# Mutating a minibinder against an AlkB family dioxygenase

The target is an alpha-ketoglutarate-dependent dioxygenase of the AlkB family from Flavobacterium, possibly a single domain of it. Its binding site consists largely of beta strands rich in hydrophobic side chains, bordered by loops.

Target sequence: MQVKSNYVLLNLYCNGKDGVAWHSDLEQNFCKDAIIASVSFGETRMFRLRHKFRKDIAQVEIPLHHGSLLLIAGTTQSFWQHQVPKTAKDIIPRINLTFRQINRK

Starting minibinder, 75 residues: QRKEIEPNDKSTKKFFEMANKIFNKNIKKSKEGTIVPDAESEDDKYIDFVKAVRFSDKEAEKLFKEAEEFLKRFQ

The two are predicted to dock like this:
């Protein structure tokens, strides 16, 4: 199993009011079996996962610390949503680099 | 959502090669952070692999500096 990233997206979270609502990373040009590598710098932000279809499955919460790597593979994007919740805490910025493999011509 | 980088030249390819090496090293070294439902249920089809690990401070610094240099080319 190998990460073969050829695309990266930078996201800046300036403060606690910046977050990302529940969603999945699904695009037509993404390779279906590719591993997503998400790298975080700066403020620790919580990362939450919830199942799209099964309400009996508990949510997962992962703190994304400075210098952390989050790997997502398999069918996770098809069956789970994720978010970065907002917080009222006074926090410093966070930068996230999300590496993906996209289909190329 | 600030910048997208496509590996379409030699320096871009080197950046992704460096990053992918770090990622692949960390995949092989640990199962920590993996979320795997019961293998014999439908839930196994829903999460194959989610892992959260920490880079060493040295790895994090290198990756950040290399990414920063690279992103300057596209600003």
């Amino acid at each position: 199993m190998q990460v073969k990233s050829n695309y990266v997206l930078l996201n800046l979270y300036c403060n606690g009011k910046d977050g990302v609502a529940w969603h999945s990373d699904l695009e037509q040009n993404f390779c279906k079996d590719a591993i997503i590598a998400s790298v975080s710098f700066g403020e620790t932000r919580m990362f939450r996962l919830r199942h799209k279809f099964r309400k009996d499955i508990a949510q997962v919460e992962i703190p994304l610390h400075h210098g952390s790597l989050l790997l997502i593979a398999g069918t996770t994007q098809s069956f789970w949503q994720h978010q970065v919740p907002k917080t009222a805490k006074d926090i410093i910025p966070r930068i996230n680099l999300t590496f993906r493999q996209i289909n190329r011509k | 959502q600030r910048k997208e980088i496509e590996p379409n030249d030699k320096s871009t390819k080197k950046f992704f090669e460096m990053a992918n090496k770090i990622f692949n090293k960390n995949i092989k070294k640990s199962k920590e952070g993996t979320i795997v439902p019961d293998a014999e249920s439908e839930d196994d089809k829903y999460i194959d692999f989610v892992k959260a690990v920490r880079f060493s401070d040295k790895e994090a610094e290198k990756l950040f500096k290399e990414a920063e240099e690279f992103l300057k080319r596209f600003q």

All structures and binding outcomes here were computed, not measured in the lab.

The starting binder paired one strand with target Val8 and Leu10 and another with target Leu69 and Leu71, while two helices covered hydrophobic residues including target Phe41 and Phe99. Each step mutated the working design, the best so far, and was compared with it.

## Step 1: F16D, N26H, F55Y and A67L

The predicted verdict on this variant was strongly detrimental. No reliable binding arrangement emerged. Binder Phe16, in the first helix, had covered target Ser5 through Val8 and Phe99, and the loop residue Phe55 had rested on target Val39 and Gly67 through Leu69. Helical Asn26 and Ala67 had only grazed the target. Burying a charged aspartate was plausibly costly, but the four effects could not be separated.

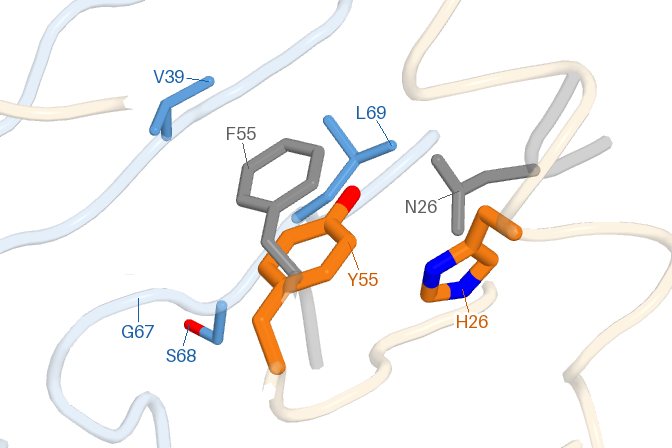
F55Y and N26H near target Val39, Gly67, Ser68 and Leu69, with old side chains gray, new ones orange and target residues blue. Only one of the repeated predictions is pictured each time, with dashes for its possible hydrogen bonds; a bond that most other predictions lack is treated as absent in the text.

## Step 2: F55H

F55H weakened predicted binding. Besides its packing, binder Phe55 had made a backbone hydrogen bond to target Gly67; with histidine, the model could not place the binder with confidence. The more polar ring probably suited target Val39 and Leu69 poorly.

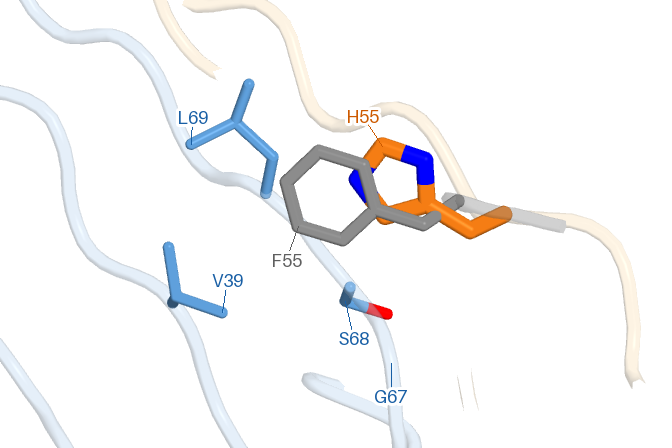
F55H with target Val39, Gly67, Ser68 and Leu69.

## Step 3: I5L

Against the target, the I5L variant was predicted to perform on par with the working design, and it was not kept. Like isoleucine, leucine in the binder's first strand lay against target Val8 and hydrogen-bonded to its backbone, suggesting that either hydrophobic shape fitted.

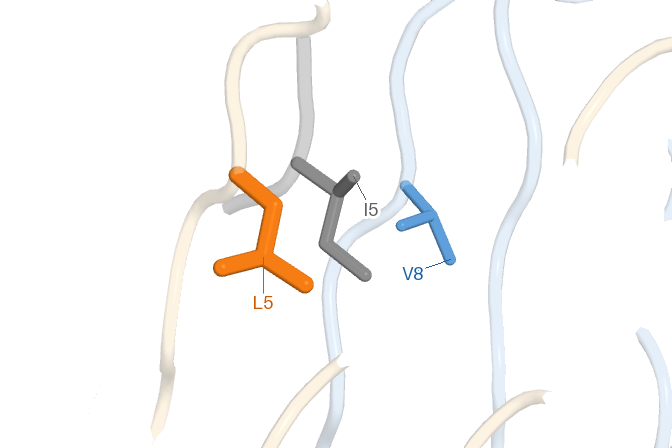
I5L with target Val8.

## Step 4: Y46F

The Y46F variant seemed, in the model, to bind about as strongly as the working design. This binder loop residue still touched target Phe79 but lost its contact with His51 and its backbone hydrogen bond to Trp80. Those interactions, and the tyrosine hydroxyl, appeared dispensable. Tyr46 stayed.

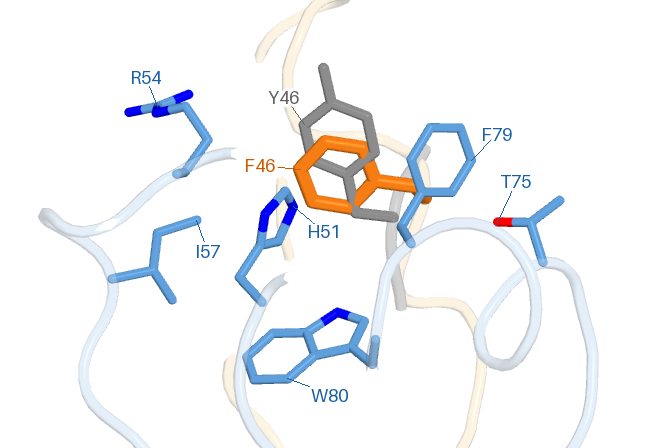
Y46F with target His51, Thr75, Phe79 and Trp80.

## Step 5: N20Y

With N20Y in place, predicted binding was far weaker. Binder Asn20, in the first helix, had nestled against target Val3, Lys4 and Ser5, forming hydrogen bonds with Ser5, including its backbone. The variant had no dependable pose. A bulky ring probably could neither fit there nor replace the amide's bonds.

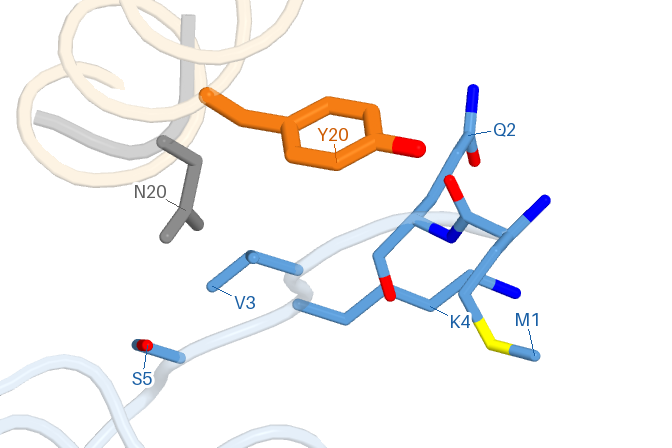
N20Y, laid onto the earlier design's pose, with target Met1 through Ser5.

## Step 6: I27V

In this model, I27V appeared to leave the binder no better or worse at binding. The shorter side chain in the first helix kept contact with target Leu71 but no longer reached Val3, while binder Ile47 picked up target Thr76. The mutation was set aside.

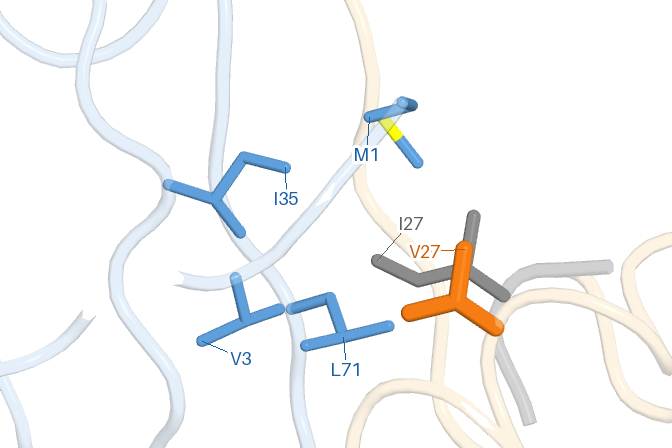
I27V with target Met1, Val3, Ile35 and Leu71.

## Step 7: I47L, K51M, F55Q and A67K

Together, these mutations were predicted to be highly detrimental, and no credible complex was found. Binder Ile47 had touched target Trp80, and Lys51 had paired with target Leu71 from the second strand. Gln55 and Lys67 put polar groups where the old residues had faced hydrophobic ones, including target Leu69 and Leu97. That was a plausible cause, though no mutation was isolated.

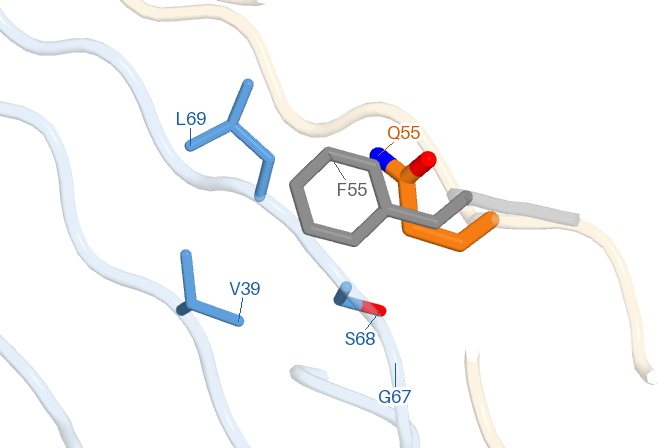
F55Q with target Val39, Gly67, Ser68 and Leu69.

## Step 8: F55Y

F55Y alone reduced predicted binding. The binder shifted, and Tyr55 held none of phenylalanine's contacts. Backbone hydrogen bonds from binder Phe49 to target Ala73 and from binder Lys51 to target Leu71 also disappeared, although binder Arg2 gained a hydrogen bond to target Asn11. One added hydroxyl apparently unsettled the neighboring strand pairing.

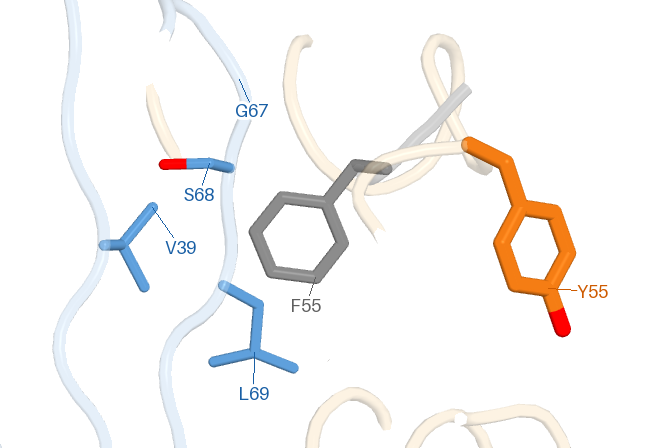
F55Y with target Val39, Gly67, Ser68 and Leu69.

## Step 9: R2W

The R2W variant performed about as well as the working design in the prediction and was not adopted. In the binder's first strand, arginine had only brushed target Leu10, and tryptophan only brushed Leu9. The large ring evidently found little surface to bury.

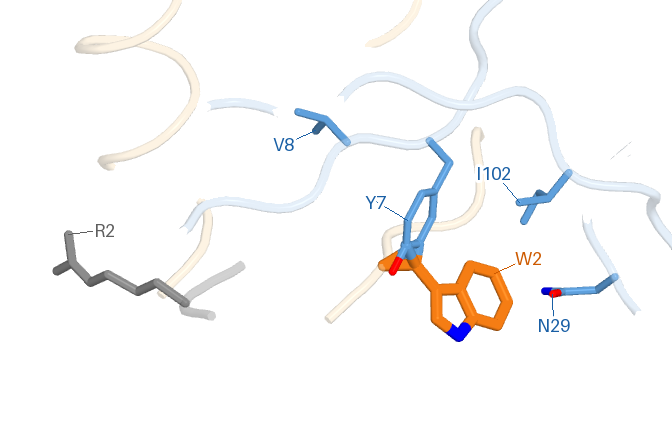
R2W, with the old binder laid onto the new pose, and target Tyr7, Val8, Asn29 and Ile102.

## Step 10: K3V

The model suggested that the K3V variant bound more strongly, and it became the working design. Binder position 3 kept its backbone hydrogen bond to target Leu10. Elsewhere, binder Glu6 gained contact with target Tyr7, and binder Asp48 with target Thr75. Valine made no new contact itself, but its preference for beta structure may have steadied the first strand.

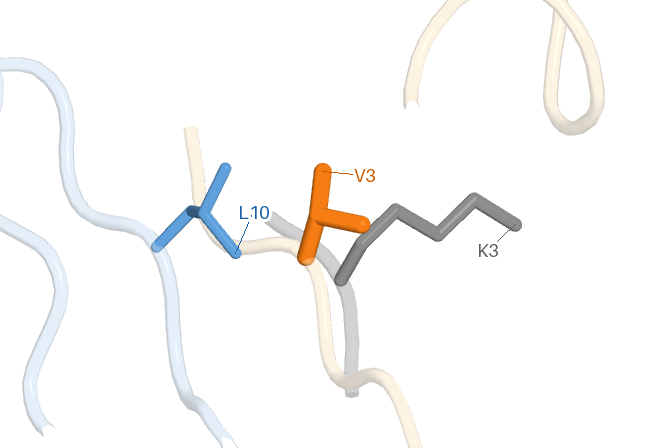
K3V with target Leu10.

## Step 11: E4Q

With E4Q in place, predicted binding was about the same, so Glu4 stayed. Both side chains in the binder's first strand hydrogen-bonded to target Tyr7 and lay against Tyr7 and Leu9. The negative charge therefore seemed unnecessary.

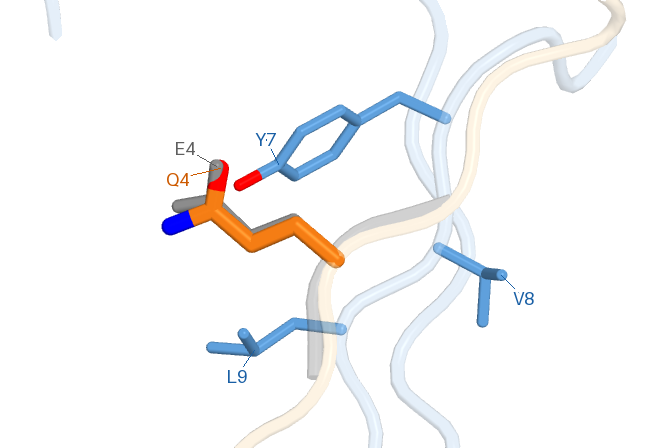
E4Q with target Tyr7, Val8 and Leu9.

## Step 12: F55Y

Now combined with Val3, F55Y appeared in the model to leave the binder much worse at binding. Phenylalanine's contacts with target Val39 and Gly67 through Leu69 gave way to an uncertain pose. The improved first strand did not compensate for a hydroxyl at this largely hydrophobic patch.

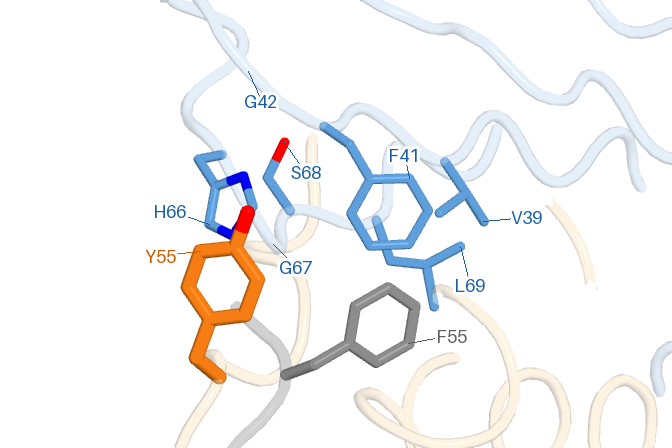
F55Y, laid onto the earlier design's pose, with target Val39, Phe41 and His66 through Leu69.

## Step 13: I5R

The computed verdict on I5R was detrimental. Binder Ile5 had packed against target Val8 and Leu10; arginine merely skimmed Tyr7 and lost the backbone bond to Val8. Binder Gln1 also lost its backbone bond to target Leu12, and contacts gained elsewhere did not compensate. Since leucine had been tolerated, this position probably needed a nonpolar side chain.

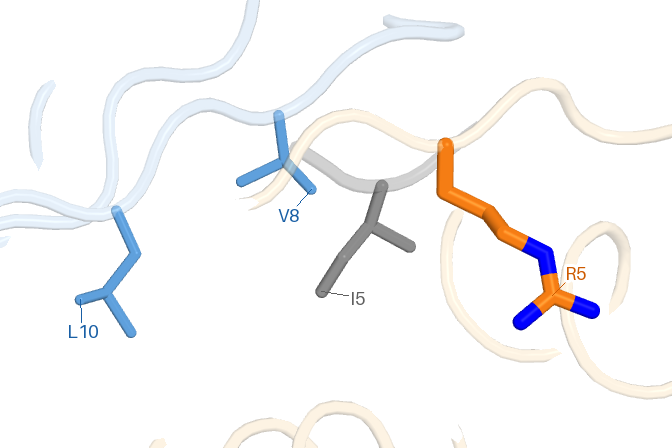
I5R with target Val8 and Leu10.

## Step 14: F23I

F23I strengthened predicted binding and joined the working design. From the binder's first helix, isoleucine retained target Val3, Ala37, Leu69 and Phe99, giving up only Val39. Binder Ile27 gained target Met1 and binder Phe64 gained target His66, while binder Asn24 stopped packing against target Val3. The smaller hydrophobic residue may have let the helices settle more favorably.

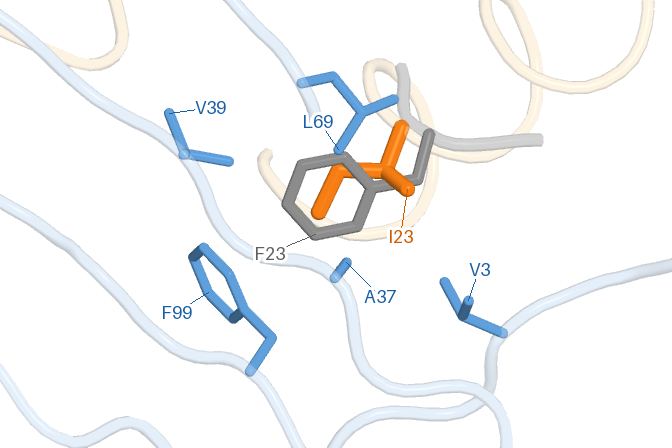
F23I with target Val3, Ala37, Val39, Leu69 and Phe99.

## Step 15: A39I

The A39I variant was predicted to match the working design and was not retained. In a binder loop, alanine had made no lasting contact, whereas isoleucine reached target Ile57 and Trp80. Binder Phe49 gained a backbone hydrogen bond to target Thr76, but binder Asn20 lost contact with target Lys4. Extra contacts did not guarantee a predicted gain.

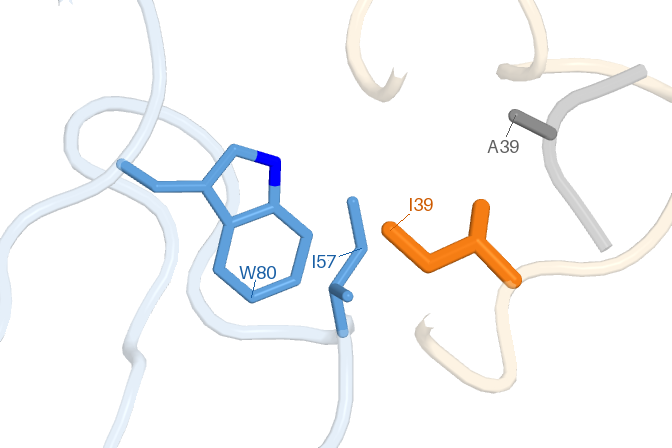
A39I, with the old binder laid onto the new pose, and target Ile57 and Trp80.

## Step 16: T34G, D48Q, A52I and F55L

This variant seemed, by prediction, to bind more strongly, and all four mutations were kept. In the binder's second strand, Ile52 packed against target Ile62 and Leu70, which alanine had scarcely reached. Leu55 preserved the backbone bond to target Gly67 and contact with Leu69 but released Val39 and Ser68; binder Leu63 now touched target Val39.

In the binder's loops, position 34 remained away from the target, and Gln48 newly grazed target Ala73 through Thr75. Fuller hydrophobic packing was a plausible explanation, but no single mutation could be credited.

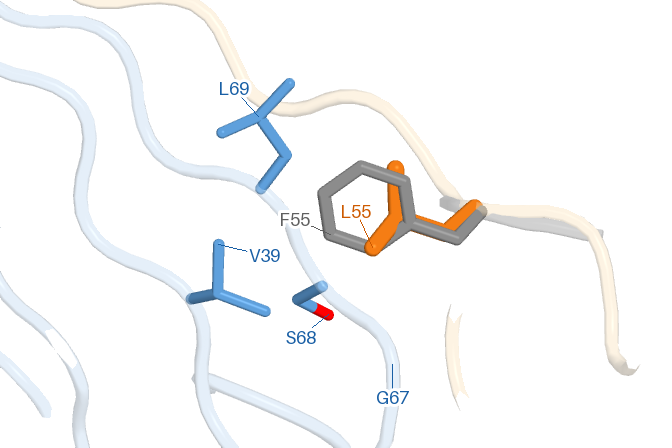
F55L with target Val39, Gly67, Ser68 and Leu69.

## The final design

The best design carried K3V, F23I, T34G, D48Q, A52I and F55L. It was predicted to bind far better than the starting binder, with a confidently modelled interface.

Final sequence: QRVEIEPNDKSTKKFFEMANKIINKNIKKSKEGGIVPDAESEDDKYIQFVKIVRLSDKEAEKLFKEAEEFLKRFQ

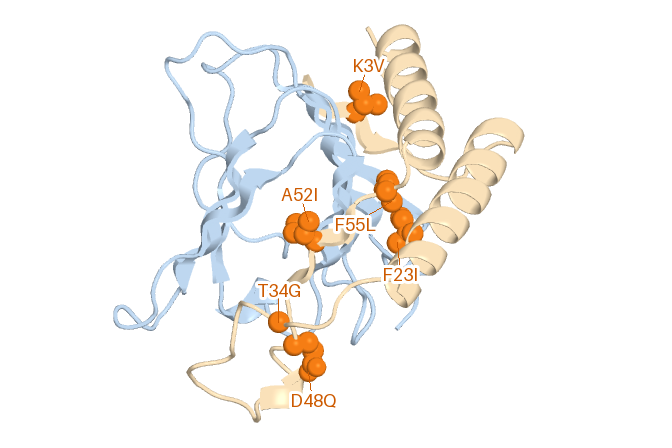
The final complex, with the target pale blue, the binder pale orange and side chains that differ from the start as orange spheres.

## What this target wants from a binder

The predictions favored backbone pairing along two target strands. Binder positions 1, 3 and 5 paired with target Leu12, Leu10 and Val8, while binder positions 49, 51, 53 and 55 paired with target Ala73, Leu71, Leu69 and Gly67. Valine was preferred to lysine at binder position 3, and isoleucine or leucine suited position 5.

Hydrophobic side chains carried much of the remaining interface. Binder Phe15, Phe16 and Ile23 covered target Phe99, with isoleucine preferred to phenylalanine at 23. Binder Leu63 and Phe64 met target Phe41, and binder Ile52 met target Ile62 and Leu70. Binder position 55 accepted phenylalanine or, alongside other mutations, leucine. Position 20 favored its small, hydrogen-bonding asparagine beside target Ser5.

The predictions argued against arginine at binder position 5, tyrosine at 20, and polar rings at 55. Added hydrophobic bulk at positions 2 and 39 brought no predicted benefit.